Designing a minibinder against a DUF4145 domain-containing protein

A phenylalanine near the end of a helix, with a histidine right beside it, is the landmark of this site on a DUF4145 domain-containing protein from Enterobacteriaceae. Around it lie leucines, a tyrosine, a methionine and several charged side chains. The binder is a helical miniprotein of 92 residues.

Target sequence: MISAEGLQRLLNLSEPPSDELIDVYLQFSMIFPRVEQSFFGGFAKGEDSLNYARTLLDAGIKVPNELFHDFKQRYILNGDAQERLDALCFGRERDKRGIVNGLQNDAATDLNTMSTVLKIVIRIRNNLFHGNKDAYLFVDSQEQAQLLRWCVRFLQGLLN

Starting binder: MSEEEELRETLEELEEKLEELREELERREEEEDDDDDDDEEGWRIGRNINAAKVLILLLERHPDALDPVREEINPENLFEAAQKAYSYVMEQ

The predicted pose of the binder on its target:
């Protein structure tokens, strides 16, 4: 497939990404801006995630409890969690504290759950669209494809 | 010019624009102490960078997508062209 080599070149990757990663990268790239226009005022800011969450819950959007648990496993509980959390937040300590506080709140409300998921998804958009010097999302194709697939499924649910 | 030559020239122009946007974003980041999620212009540049990557990838995979997007390729906002190309490809 010429697109795997093309994406490797365009993103300056050390290894070609899998077809699965390419597909979810395309899906995420097309769907996030549509969601952003519909629910995030055209420019999603992580600091506004509580307001976005309130809007989504008022609209009857299902609380993403399974995704919240998956993010908690990935960024708090698993053995590589600290490295993944640092890569997610890219040195932004305020963002990291907000995400950690949200994920570690075991008595979390629906609002906290939604807000925390949004913060994480917005950070993933930031790394993908803005941080092209460090393509952390593409270092491990299988792992990154799973992460983006989680995000795409969540975002698709917002547009339905 | 032939369709193959037009495609090649379009891809070259998109890659040149991609590099220009990358350089502009780098200059912008060097002028700030921290990356700021509230920098709307920086994020608009980043969105355009990603749209260029998506558009290039789609046209390389699906050269016939050039037809529906040819007049939509706008250096100031590539996302709409990328969306049209993606929709065309997904409908095939």
């Amino acid at each position: 497939m010429i697109s795997a080599e093309g994406l490797q070149r365009l993103l300056n990757l050390s290894e070609p990404p899998s077809d699965e990663l390419i597909d979810v990268y395309l899906q995420f790239s097309m769907i996030f801006p549509r969601v952003e226009q519909s629910f995030f005022g055209g420019f999603a800011k992580g600091e506004d995630s509580l307001n976005y969450a309130r809007t989504l819950l008022d609209a009857g959007i299902k609380v993403p409890n399974e995704l919240f648990h998956d993010f908690k496993q990935r960024y708090i509980l698993n053995g590589d969690a600290q490295e993944r959390l640092d890569a997610l937040c890219f040195g932004r300590e305020r963002d990291k504290r907000g995400i950690v506080n949200g994920l570690q709140n075991d008595a979390a409300t629906d609002l906290n759950t939604m807000s925390t998921v949004l913060k994480i998804v917005i950070r993933i958009r930031n790394n993908l669209f803005h941080g092209n010097k460090d393509a952390y999302l593409f270092v491990d194709s299988q792992e990154q494809a799973q992460l983006l697939r989680w995000c795409v499924r969540f975002l698709q649910g917002l547009l339905n | 010019m032939s369709e193959e030559e037009e495609l090649r020239e379009t891809l070259e122009e998109l890659e040149e624009k991609l590099e220009e946007l990358r350089e502009e974003l780098e200059r912008r980041e060097e002028e700030e102490d921290d990356d700021d999620d509230d920098d709307e212009e920086g994020w608009r540049i980043g969105r355009n960078i990603n749209a260029a990557k998506v558009l290039i990838l789609l046209l390389e995979r699906h050269p016939d997508a050039l037809d529906p997007v040819r007049e939509e390729i706008n250096p100031e906002n590539l996302f709409e062209a990328a969306q049209k190309a993606y929709s065309y490809v997904m409908e095939q």

All structures and outcomes here come from a model's assessment of the interface, and none is measured. Each variant is compared with the template, the best design up to that point. Substitutions are always in the binder.

1. E15K with N50S is predicted to diminish binding. In helix 1, E15 forms a salt bridge with target R9, which the like-charged lysine cannot keep. In helix 2, N50 hydrogen-bonds to target Y25 and S29 and rests against Y25 and F129, whereas the shorter serine holds only F129. Binder E60 also loses its bridge to R9. Either substitution could be responsible.

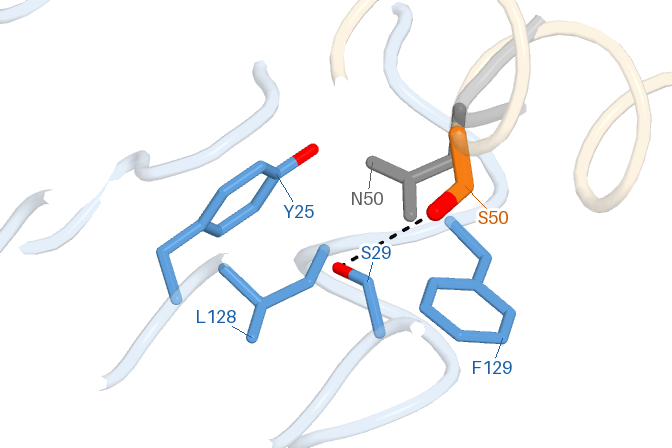
N50S near target Y25, S29, L128 and F129, with the old side chain gray, the new one orange and target residues blue. Here and below, any dashes link polar atoms that lie close in one sampled model; the text counts only contacts that most of the models share.

2. With E26I and N50V, computed binding stays about level. Position 26 in helix 1 goes from no stable contact to brushing target N132. Valine at 50 gives up the hydrogen bonds but sits against target S29 and F129, while binder L57 gains target L10 and Y25. Nonpolar packing may make up for the lost bonds. The E15 salt bridge disappears here too, so it looks dispensable. The template stays.

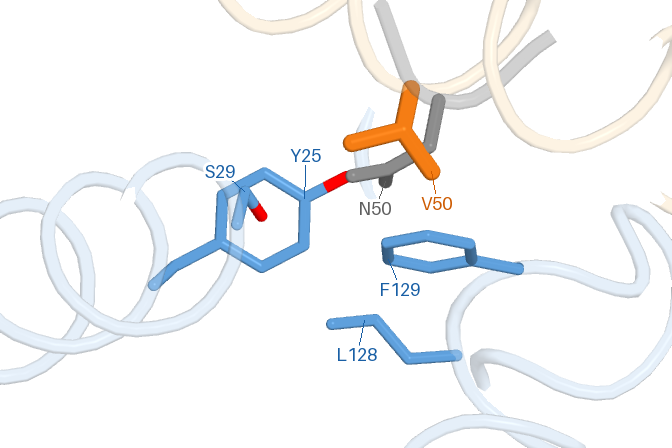
N50V beside target Y25, S29, L128 and F129.

3. V54H plus L57T, both in helix 2, is inferior by the score. Histidine keeps the valine's contacts with target Y25, L26 and M30 and adds a hydrogen bond to S29. Threonine only grazes target S3, L7 and L10, where leucine leans on S3 and L26. Both bring polar groups to a largely greasy patch, a cost the new bond may not repay.

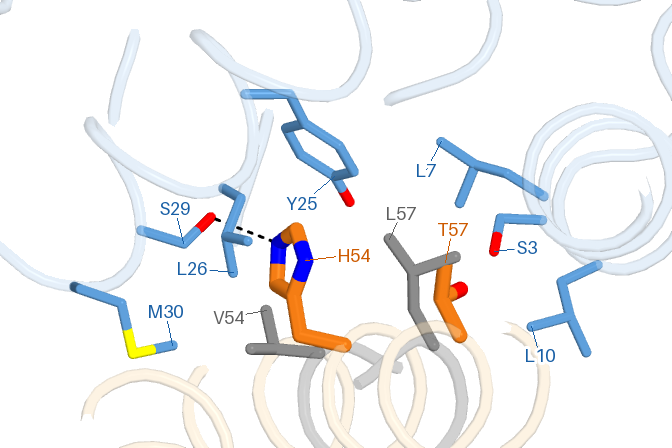
V54H and L57T among target S3, L7, L10, Y25, L26, S29 and M30.

4. The predicted effect of E40A and R47V is negative. Both are in helix 2. E40 lies against target F43, which alanine hardly reaches. R47 makes a salt bridge with target E36 and a hydrogen bond to the G42 backbone, and valine replaces these with nonpolar contact to F129. Losing the arginine's reach and charge is a plausible cause, though the alanine may contribute.

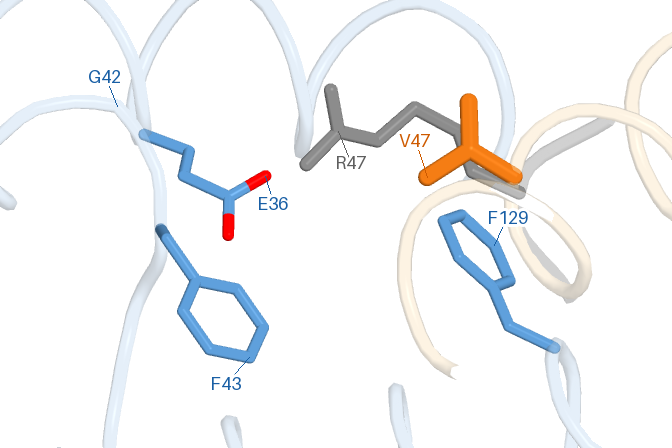
R47V with target E36, G42, F43 and F129.

5. Computed binding goes down with E29N and L57N. In helix 1, E29 hydrogen-bonds to target H130, while asparagine only skims H130 and N132. At 57, firm contact with target S3 and L26 gives way to glancing contact with S3, L7, I22 and L26. As in variant 3, a small polar residue seems a poor match for this patch, although neither variant tests it alone.

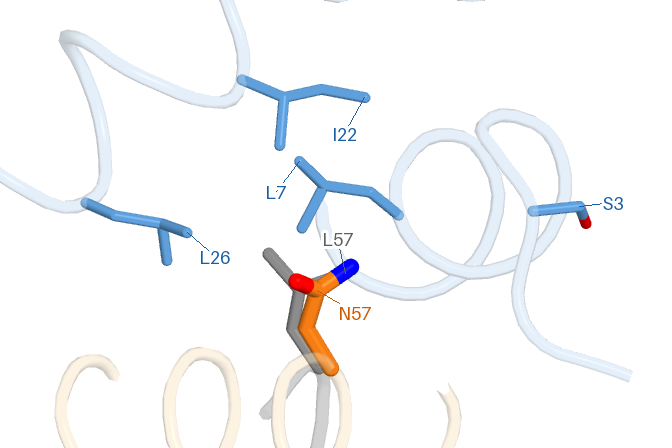
L57N facing target S3, L7, I22 and L26.

6. E26R together with A82L is expected to hurt. The arginine merely brushes target N132. In helix 4, A82 lightly touches target M30, and the larger leucine does little more, grazing S29 and M30. Elsewhere, binder W43 trades target N126 and H130 for R125. These contacts offer no clear explanation for the drop.

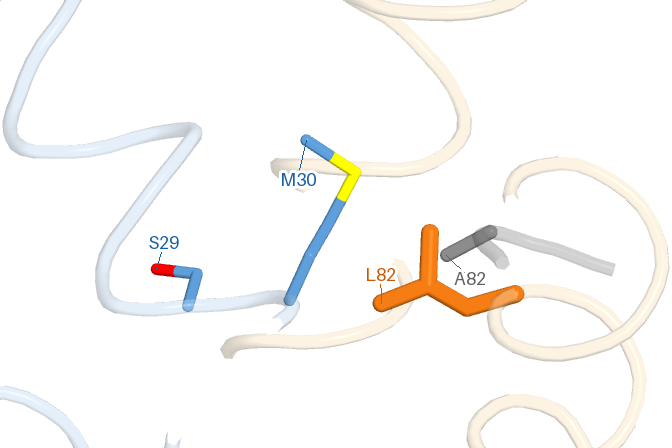
A82L next to target S29 and M30.

7. R8E and K53R are predicted to boost binding. Position 8 in helix 1 makes no lasting target contact with either residue. In helix 2, K53 lies against target L11, and the arginine lies against L10. That is the more direct interface change, but the charge reversal at 8 could act indirectly, and the contacts do not account for the gain. The E29 hydrogen bond to target H130 is lost along the way. This variant becomes the template.

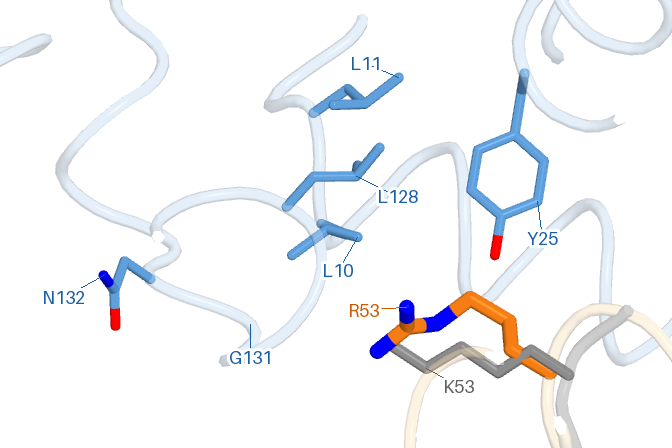
K53R among target L10, L11, Y25, L128, G131 and N132.

8. With D37E and L57Y, computed binding goes up. D37, in the acidic loop after helix 1, sits near the like charge of target D95, while glutamate avoids it and just reaches R92. L57 has no stable contact in this template, but tyrosine settles against target S3, L7, I22 and L26. The ring probably fills space that smaller residues leave open, and reduced repulsion may help too. Both substitutions are carried forward. In this new template, binder R53 touches target L10 and L11 and hydrogen-bonds to the L128 backbone.

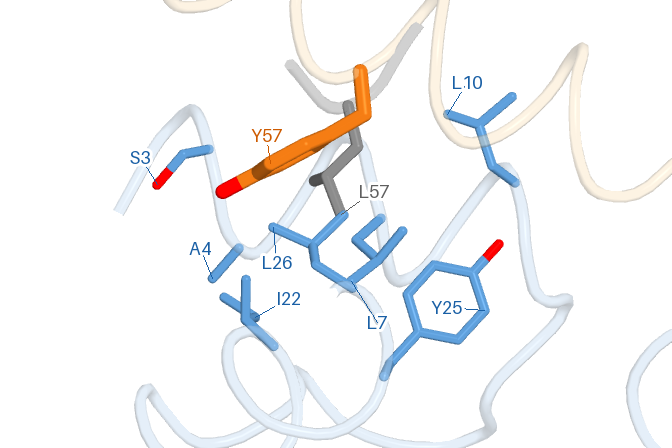
L57Y with target S3, A4, L7, L10, I22, Y25 and L26.

9. R22E with W43Y is far inferior by the score. R22 in helix 1 donates a hydrogen bond to the backbone of target L10, which glutamate cannot do. In helix 2, W43 rests on target E36, F43 and R125. Tyrosine keeps these, adds F129 and hydrogen-bonds to E36. However, binder R53 loses its bond to target L128, and binder N50 and V54 stop packing against Y25. Since the tyrosine stays engaged, suspicion falls on the missing arginine.

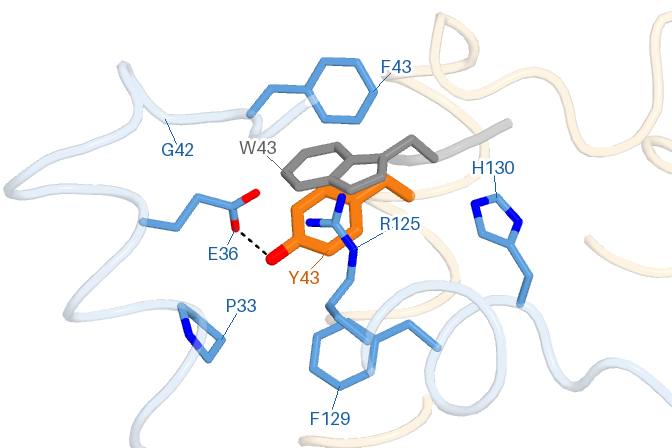
W43Y amid target P33, E36, G42, F43, R125, F129 and H130.

10. For L25R and W43Y, the predicted effect is negative. L25 in helix 1 lies against target H130, and arginine keeps that contact while adding a hydrogen bond to its backbone. Y43 retains the tryptophan's partners and hydrogen-bonds to target E36 and R125. The contacts do not explain the decline, though new polar bonds must always offset the cost of shedding water.

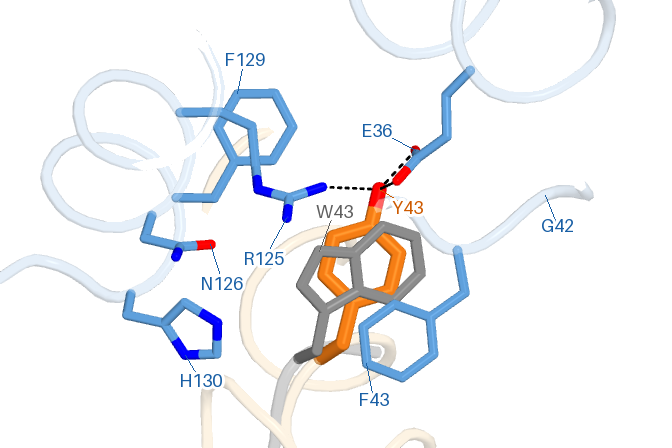
W43Y alongside target E36, G42, F43, R125, N126, F129 and H130.

11. Computed binding goes down sharply with W43Y and Q83K. Tyrosine again hydrogen-bonds to target E36 and touches F43, R125 and F129. In helix 4, lysine contacts target M30 just as glutamine does. But the binder shifts on the target, and R22 and R53 lose their backbone bonds to target L10 and L128, while binder D35 and D36 gain salt bridges. A charge beside the nonpolar M30 may promote the shift, though the substitutions cannot be separated.

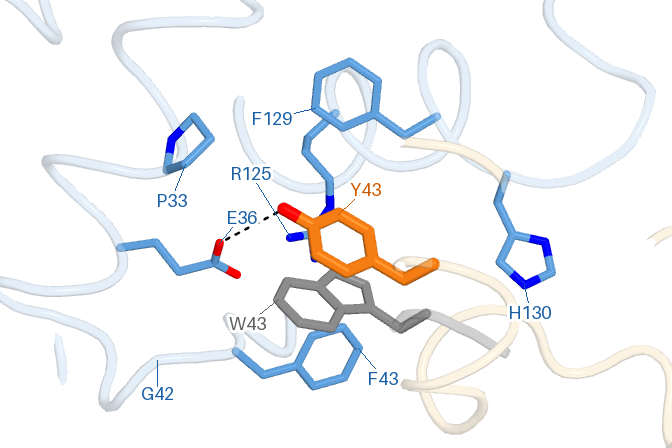
W43Y near target P33, E36, G42, F43, R125, F129 and H130.

12. D35N and E37R leave predicted binding essentially unchanged. Both loop residues go from grazing target R92 to hydrogen-bonding with it through backbone atoms, while binder R61 loses its bond to target S3. Removing acidic groups and adding a basic one makes little difference, suggesting that charge here matters little. The template is kept.

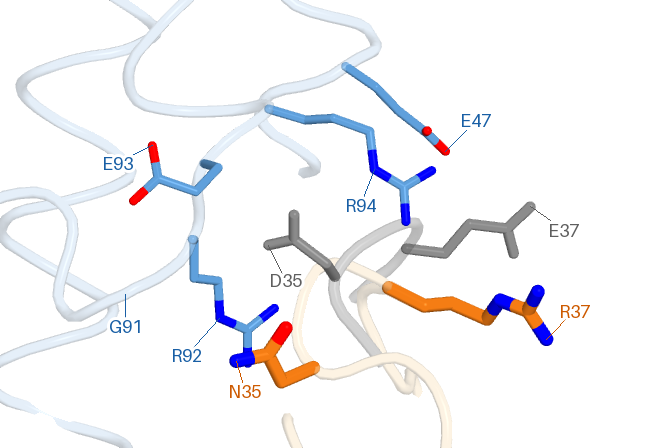
D35N and E37R near target E47, G91, R92, E93 and R94.

13. R47L plus R61M is expected to hurt badly. Leucine at 47 touches target P33 but gives up the E36 salt bridge, the G42 backbone bond and the contact with F129. At 61, also in helix 2, methionine stays against target S3 without the hydrogen bond. Variant 12 loses that bond at no evident cost, so position 47 is the likelier cause, in agreement with variant 4.

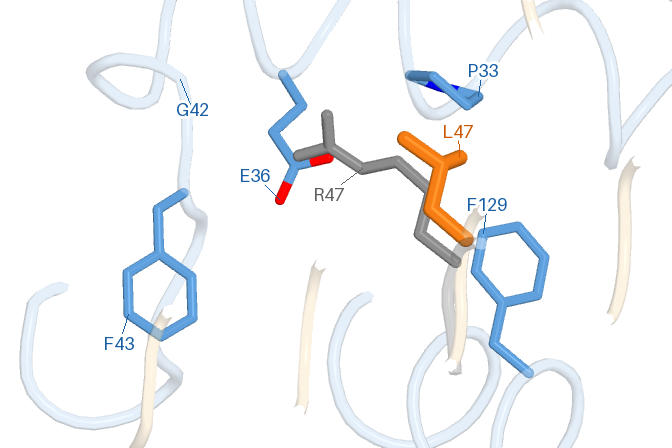
R47L with target P33, E36, G42, F43 and F129.

14. R22Q and R53Q are predicted to diminish binding greatly. Q22 loses the bond to the target L10 backbone and only skims R9. Q53 hydrogen-bonds to target Y25 but abandons L10, L11 and the L128 backbone. Glutamine is shorter than arginine and uncharged, so it probably cannot reach and hold the same carbonyls. How the loss divides between the positions is unknown.

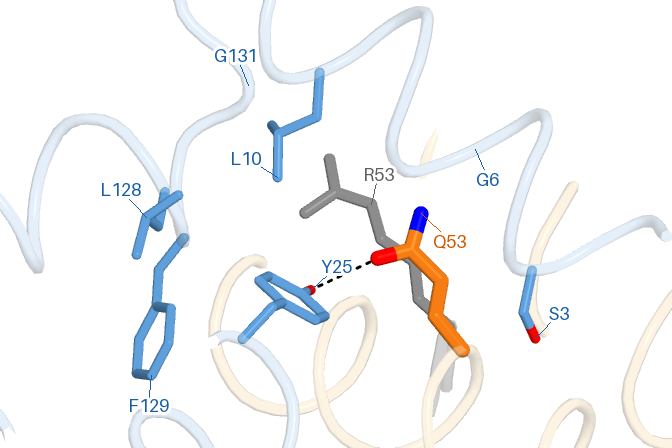
R53Q among target S3, G6, L10, Y25, L128, F129 and G131.

15. The predicted effect of E37Y with W43Y is roughly neutral. Where E37 grazes target R92, Y37 lies against N126, F129 and H130 and hydrogen-bonds to the backbone of the latter two. Y43 keeps the tryptophan's partners, adds F129 and bonds to E36 and R125. Meanwhile, binder Y57 and R61 let go of target S3. Either W43Y is harmless and its earlier partners cause those declines, or Y37 offsets its cost. The template stands.

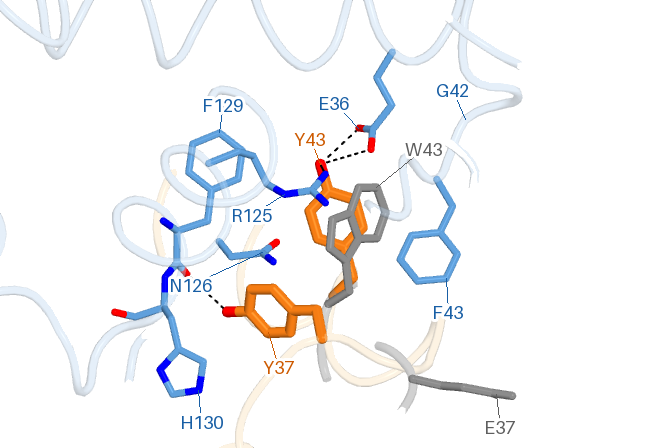
E37Y and W43Y with target E36, G42, F43, R125, N126, F129 and H130.

The best design overall is variant 8, which carries R8E, D37E, K53R and L57Y. It is far superior to the start by the score, and its interface is modelled with confidence.

Final binder: MSEEEELEETLEELEEKLEELREELERREEEEDDDDEDDEEGWRIGRNINAARVLIYLLERHPDALDPVREEINPENLFEAAQKAYSYVMEQ

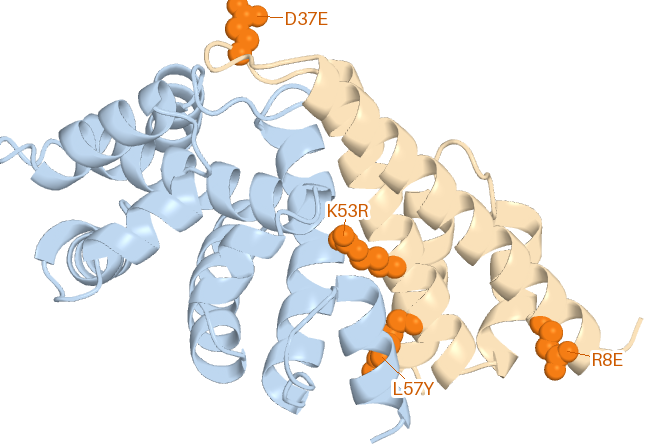
The final complex, with the target pale blue, the binder pale orange and side chains that differ from the start as orange spheres.

The predictions favor a binder whose helix 2 carries most of the interface, with a large aromatic at 57 against target L7, I22 and L26. Since substitutions come in pairs, each preference is an inference. Arginine is favored at 47 for target E36 and the G42 backbone, at 53 for the L128 backbone, and at 22 in helix 1 for the L10 backbone. Tryptophan is the safer choice at 43 against target F43 and R125, and asparagine or valine suits 50 beside F129. The best design also keeps binder L25 on target H130, V54 on Y25 and L26, and F79, Q83 and Y86 around M30, while loop positions 35 and 37 appear permissive. The models argue against small polar residues at 57, against replacing the arginines at 22, 47 and 53 with shorter side chains, and against assuming that an extra hydrogen bond will improve predicted binding.